# Fitting a nanobody to an Mrr domain protein

How does a binder grip a surface where oily side chains sit among charged ones? Burying the oily groups pays, but every charge stripped of its water needs a new partner. That was the problem posed by a site on a type IV restriction endonuclease Mrr domain-containing protein from a Planctomycetota bacterium.

The target: MRGNPFHNKLVEDAKCIFSRFGWKTYTERWFCTNGITTYFDLFARDGPLKIACEIETTSRHAVDNLRKAQAIGMPLWIIVPTRGVRQQIQRSLGCKPVFSGDKPVAVILPDELRQCIEEYINCKPII

The starting nanobody: EVQLVESGGGLVQAGGSLGLSCSASGLTVSTSYNGWYRQAPGKQREFVARITTSGKTDYADTVKGRFTISRDNAKNTVYLQMNSLKPEDTAVYYCSSFRRGGDPYWGQGTLVTVSS

The predicted pose of the binder on its target:
Amino acid sequence: MRGNPFHNKLVEDAKCIFSRFGWKTYTERWFCTNGITTYFDLFARDGPLKIACEIETTSRHAVDNLRKAQAIGMPLWIIVPTRGVRQQIQRSLGCKPVFSGDKPVAVILPDELRQCIEEYINCKPII
Amino acid sequence: EVQLVESGGGLVQAGGSLGLSCSASGLTVSTSYNGWYRQAPGKQREFVARITTSGKTDYADTVKGRFTISRDNAKNTVYLQMNSLKPEDTAVYYCSSFRRGGDPYWGQGTLVTVSS
């Protein structure tokens, strides 16, 4: 885990919420697909449902993490601490919807995570 | 007060069948997404089956074709039909109900033992 206490708290808070929904969570899980090695702050799964999560306190790394998720076809949620950071990241992604796998990338606040999990479960991909 | 009560667990021979029930009170199963999970001795809890508010179902690969989740909205009850049981299906089975906009709820579990 990174040494930033605020970042680590956000990761642990997200893990707790996923766990209340019965999901398994993994930190610093890495993947090697098509010669590309990636990992995320948090990987969460519940049976066939999977989601990669990045906790971003700035916009600087969001584009790189998106590119990594897209390269391996992993759905991505970017969890941000404030509406200000969300606006910065959204400006960096532009006005167009951005996809990773077959899902739009979500930039979410910590208090929105529960609703996002509920919606993801109810909107399971066609496959 | 929300309660989820599992029933139907017991001892069964390999190759046999068993039906589990999860009766809900304090919430409505038709407006929730519901699931079954299991935990074998010494192992982590694992996903078994899920049914969404629209009736769409998902299963763990290890139970596909053998287990069926269903829901009776009139009885406010979720079911898990388990066929072709194997010793590795031995576990405590938990039901769950995840209301839209609310906290998730968990039952206390029912033990299923499959003898060889």

Numbering runs sequentially along each chain, without an antibody convention. All structures and outcomes here were computed, not measured. Each round applied substitutions to the current lead, the best design up to that point.

## Round 1: R100K

We begin in the binder's CDR3 loop, where Arg100 became lysine. The starting nanobody could not be placed reliably on the target, so its contacts were unknown. The predicted change in binding was a decrease. Lysine kept the positive charge, but with no dependable complex, the loss went unexplained.

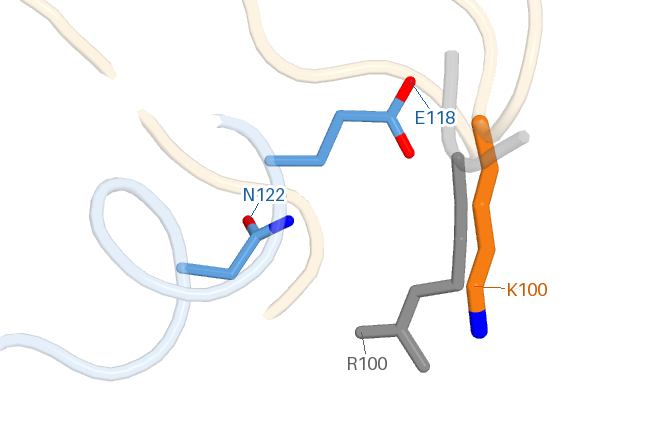
R100K near target Glu118 and Asn122, with the old side chain gray, the new one orange and target residues blue. Only one of the repeated predictions is pictured each time, with dashes for its possible hydrogen bonds; the text follows the consensus of the predictions, so the two can differ.

## Round 2: R50A

Next, binder Arg50 in CDR2, its partners also unknown, was trimmed to alanine. Per the model, this probably lowered affinity. A long, charged side chain was gone, but the binding geometry remained unresolved.

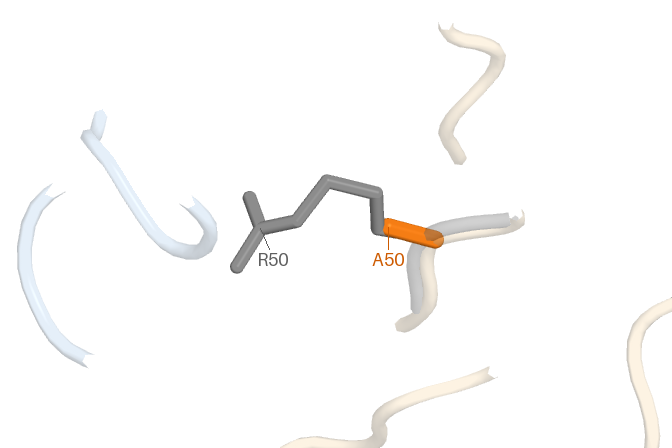
R50A, with the old binder laid onto the new pose and no target residue close enough to draw.

## Round 3: G101D

Binder Gly101 in CDR3, without known contacts, became aspartate. The thing to know is that this weakened the predicted interaction. No clear complex emerged, so we cannot tell whether added charge or lost flexibility mattered.

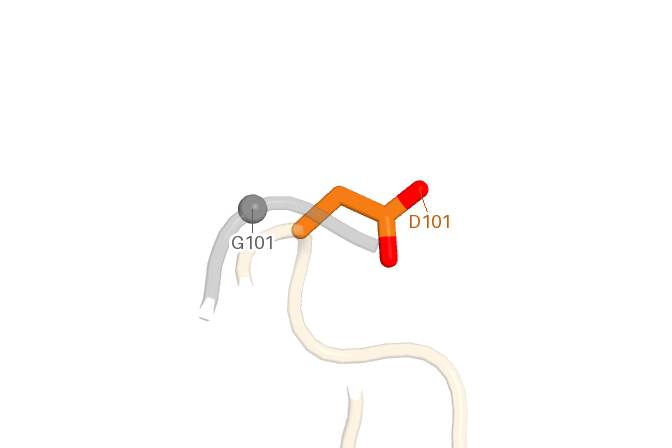
G101D, with the old binder overlaid on the new pose and no target residue within drawing range.

## Round 4: P104W

Further along CDR3, tryptophan replaced Pro104, whose contacts were likewise undefined. Judged against the current lead, it diminished computed binding. The variant's placement was too uncertain to show why.

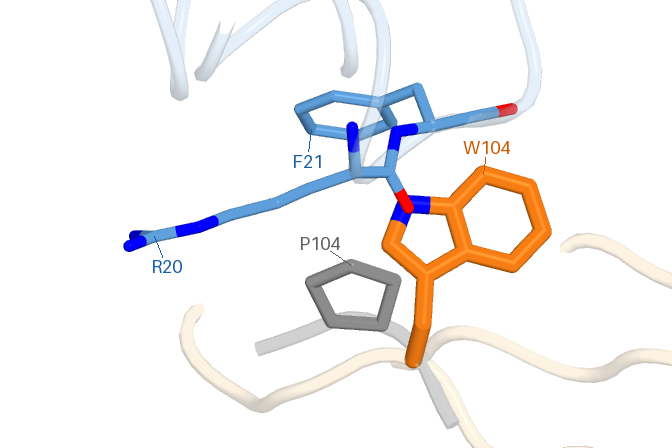
P104W beside target Arg20 and Phe21.

## Round 5: D58R

Back in CDR2, arginine reversed the charge of Asp58, which had no established partner. As a result, predicted affinity was lost. Again there were no trustworthy contacts to interpret, and the starting design remained the current lead.

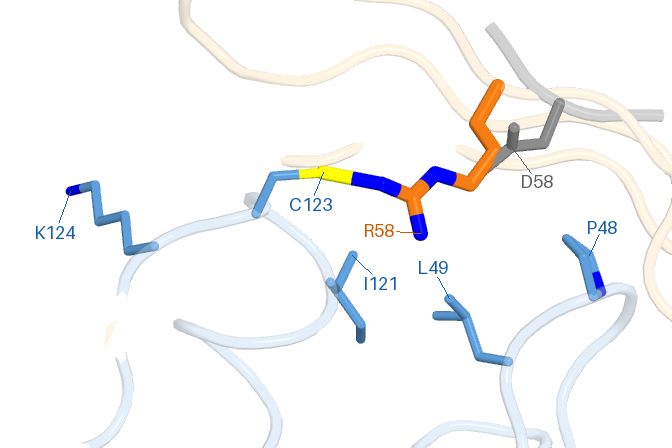
D58R with target Pro48, Leu49, Ile121, Cys123 and Lys124.

## Round 6: F98W

Binder Phe98 in CDR3, as yet without assigned contacts, became tryptophan. The predicted change in binding was an increase, and the substitution was kept. The nanobody now had a defined position, with Trp98 resting against target Phe21 and Ile121. The larger ring plausibly helped this version of the binder settle onto that hydrophobic pair.

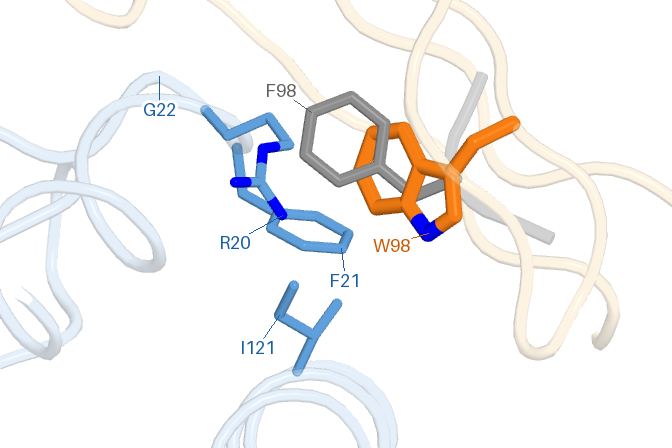
F98W with target Arg20, Phe21, Gly22 and Ile121.

## Round 7: P104Q

In the current lead, CDR3's Pro104 lay against target Arg20 and Phe21. It was changed to glutamine. According to the model, affinity probably fell sharply, so proline stayed. The variant no longer docked convincingly. Since tryptophan had also fared worse here, proline's compact ring may both fit this surface and hold the loop in shape.

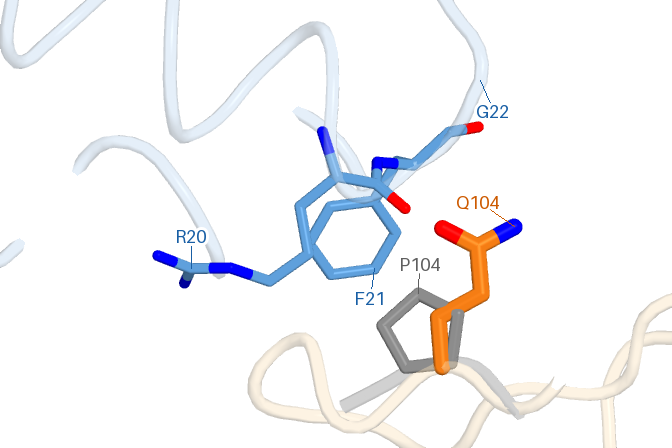
P104Q, laid onto the earlier design's pose, with target Arg20, Phe21 and Gly22.

## Round 8: K56R

Binder Lys56 in CDR2, which only grazed target Ile121 and Cys123, became arginine. The point here is that the modelled interaction strengthened, and Arg56 was carried forward.

It formed hydrogen bonds to the backbone of both target residues, probably because its broad guanidinium group can reach several carbonyls at once. Elsewhere, binder Gln44 met target Lys24, while binder Arg100 stopped packing against target Glu118.

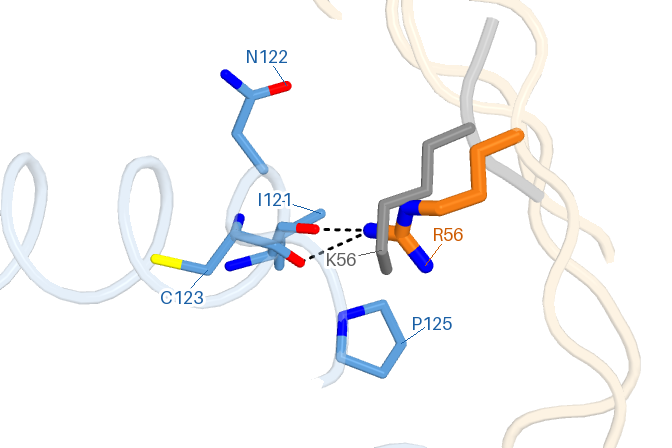
K56R with target Ile121, Asn122, Cys123 and Pro125.

## Round 9: Y33N

Now to CDR1, where Tyr33 leaned on target Glu118 and Ile121 and was replaced by asparagine. Compared with the current lead, predicted binding diminished, and the variant was set aside.

Asn33 merely brushed target Ile121 and Asn122. Binder Thr52 gained packing against both, while binder Gln44 lost target Lys24. In this setting, the new contacts apparently did not repay the loss of the ring.

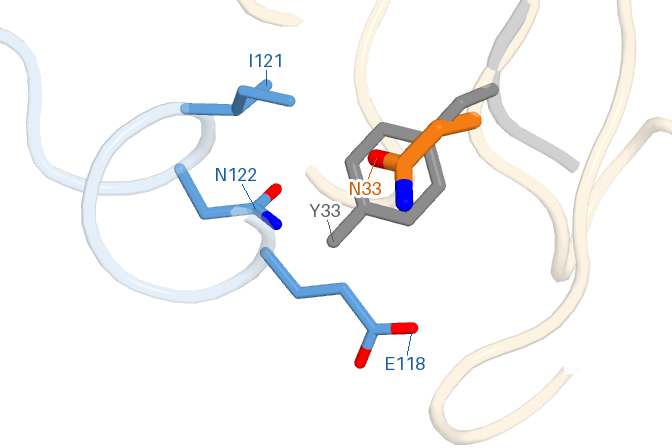
Y33N with target Glu118, Ile121 and Asn122.

## Round 10: Y33N, Y59R and W98F

The same substitution at Tyr33 came with two others. Tyr59 in CDR2, lightly touching target Pro48, became arginine, and Trp98 in CDR3, seated on target Phe21 and Ile121, reverted to phenylalanine. As a result, predicted affinity was gained, and all three entered the current lead.

This time Asn33 hydrogen-bonded to target Glu118 and Asn122. Phe98 packed against target Phe21, Glu118 and Ile121, while Arg59 still only skimmed target Pro48. Binder Arg50 gained a hydrogen bond to the backbone of target Asp46, and binder Thr52 settled against target Ile121 and Asn122. Binder Gln44 lost target Lys24, and binder Gly101 lost its backbone bond to target Glu118.

Notice how differently the same asparagine behaved. Perhaps the smaller ring at binder position 98 let it approach its partners, but no single substitution can take the credit.

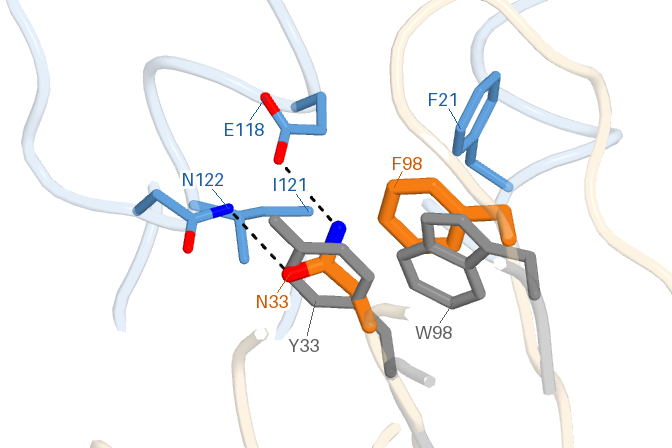
Y33N and W98F with target Phe21, Glu118, Ile121 and Asn122.

## Round 11: R56K, R59Y and R100S

Three binder arginines changed together. Arg56, by now bonded to the backbone of target Asn122 and packed against it and Cys123, became lysine. Arg59, at the edge of target Pro48, became tyrosine. Arg100, which lay along target Gln115 and Glu118 and formed a salt bridge with Glu119, became serine. The predicted change in binding was essentially none, and the current lead stood.

Lys56 kept only the packing against target Cys123, and Tyr59 remained marginal. However, Ser100 and the backbone of binder Gly101 hydrogen-bonded to target Glu118, as did binder Thr52 to target Asn122. Those gains may have offset the losses.

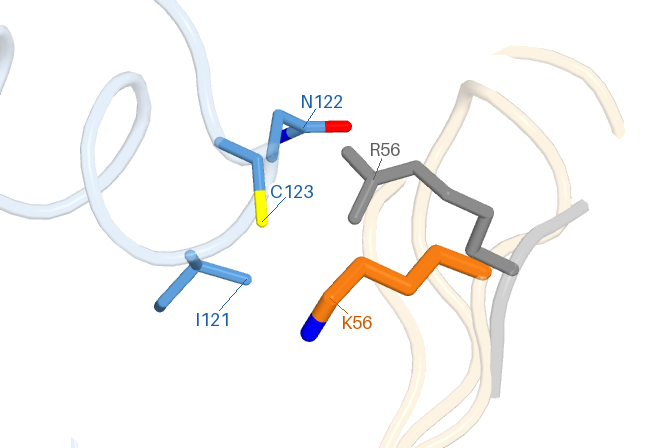
R56K with target Ile121, Asn122 and Cys123.

## Round 12: D103W

Binder Asp103 in CDR3 made salt bridges with target Arg20 and Arg114, also packing against the latter. It became tryptophan. Per the model, this probably boosted affinity, and it was retained.

Trp103 spread across target Ile17, Arg20, Phe21 and Arg114. The backbones of binder Gly101 and Gly102 gained hydrogen bonds to target Glu118 and Arg114, respectively. In exchange, binder Asn33 lost its bond to target Glu118, and binder Arg50 and Arg56 lost packing against target Ile121 and Cys123, respectively.

Why might a ring beat salt bridges? Exposed charge pairs compete with water, whereas an indole can cover hydrophobic groups and lie against arginines too.

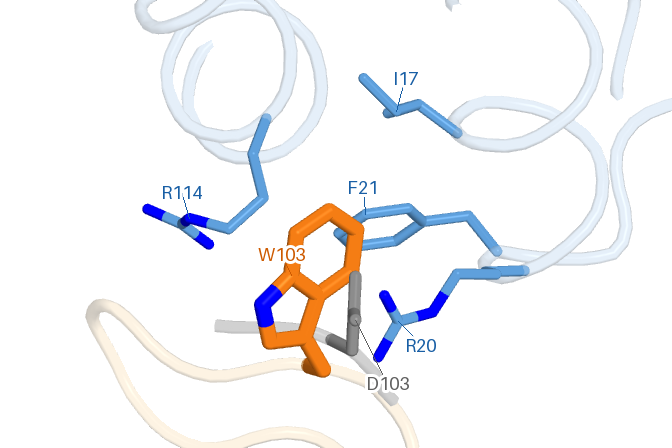
D103W with target Ile17, Arg20, Phe21 and Arg114.

## Round 13: R50Y, R59Y and P104L

Binder Arg50, holding target Asp46 by a salt bridge and a bond to its backbone, became tyrosine. So did binder Arg59, which grazed target Pro48, while binder Pro104, against target Arg20 and Phe21, became leucine. What matters is that the predicted interaction weakened greatly, and none was kept. No reliable complex remained. Losing either the charge pair or the proline could be responsible, though this round did not separate them.

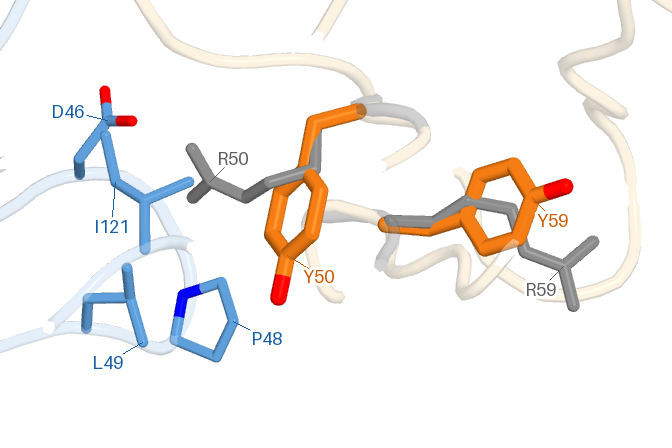
R50Y and R59Y, laid onto the earlier design's pose, with target Asp46, Pro48, Leu49 and Ile121.

## Round 14: R50K, F98I and W103Q

Here binder Arg50, the partner of target Asp46, became lysine. In CDR3, isoleucine replaced Phe98, which touched target Phe21, Glu118 and Ile121, and glutamine replaced Trp103, which covered target Ile17, Arg20, Phe21 and Arg114. Against the current lead, computed binding was much diminished, and the variant was dropped. It could not be positioned with confidence. Removing both aromatic rings from around target Phe21 is a plausible cause, but the lysine may have contributed.

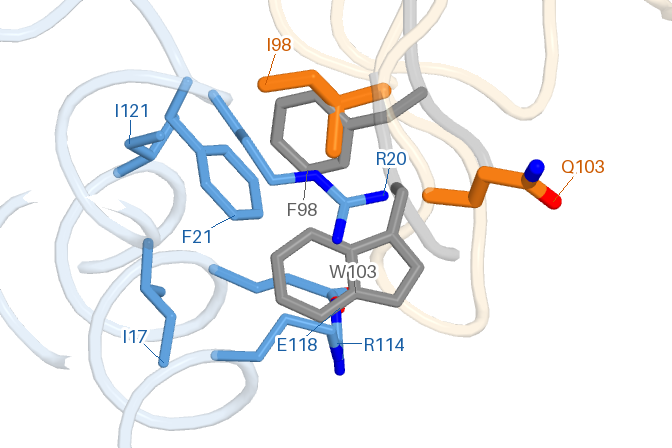
F98I and W103Q, laid onto the earlier design's pose, with target Ile17, Arg20, Phe21, Arg114, Glu118 and Ile121.

## Round 15: N33Y, T57I and W103D

Binder Asn33, hydrogen-bonded to target Asn122, reverted to tyrosine. Thr57 in CDR2, with no lasting target contact, became isoleucine, and binder Trp103, on the patch around target Phe21, reverted to aspartate. As a result, a great deal of predicted affinity was lost, and the current lead held.

Tyr33 kept the hydrogen bond and packed against target Glu118, Ile121 and Asn122, while Ile57 found no steady partner. Asp103 made only a salt bridge with target Arg114. The lost tryptophan packing seems the likeliest cause, in line with round 12.

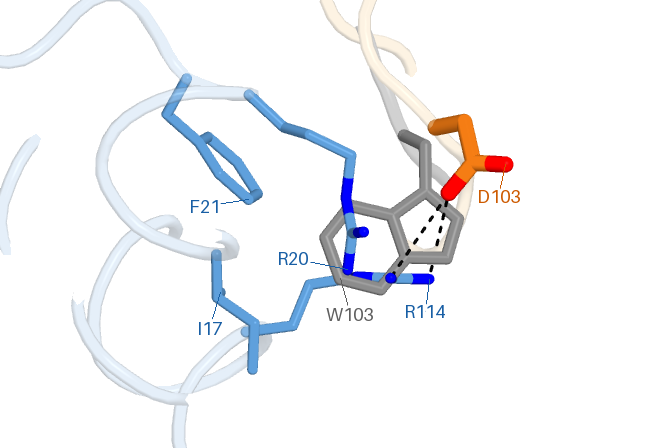
W103D with target Ile17, Arg20, Phe21 and Arg114.

## The resulting design: Y33N, K56R, Y59R and D103W

The best design came from round 12. It had a confidently modelled interface and was predicted to bind far better than the start.

Its sequence: EVQLVESGGGLVQAGGSLGLSCSASGLTVSTSNNGWYRQAPGKQREFVARITTSGRTDRADTVKGRFTISRDNAKNTVYLQMNSLKPEDTAVYYCSSFRRGGWPYWGQGTLVTVSS

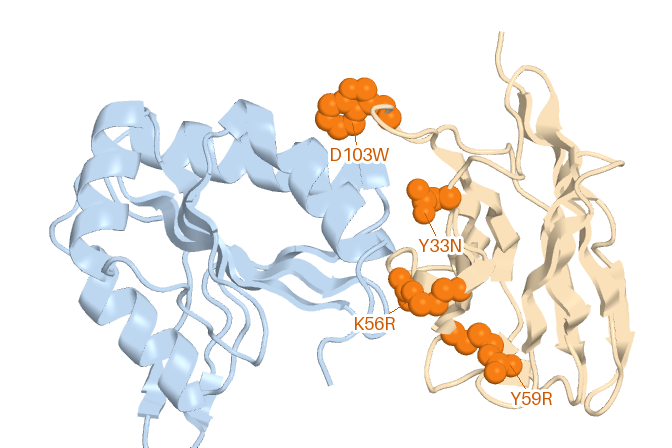
The whole final complex, with the target pale blue, the binder pale orange and side chains that differ from the start as orange spheres.

So what does this target want? The predictions favored rings gathered around target Phe21: tryptophan at binder position 103, an aromatic at 98 and proline at 104. Around them, they favored polar partners, with binder Arg56 bonding to the backbone of target Ile121 and Cys123, and binder Arg50 pairing with target Asp46. Binder Asn33 and Thr53 bonded to target Asn122, although that asparagine was favored only alongside other substitutions.

The binder's framework also took part, though it was never varied. Its Tyr37, Arg45 and Trp106 hydrogen-bonded to the target backbone from Ser19 to Phe21, and its Phe47 covered target Asp46 to Pro48.

The predictions argued against replacing binder Pro104, trimming Arg50 or stripping the aromatics from CDR3. Even beside the target's arginines, they preferred a broad ring at binder position 103 to a complementary charge.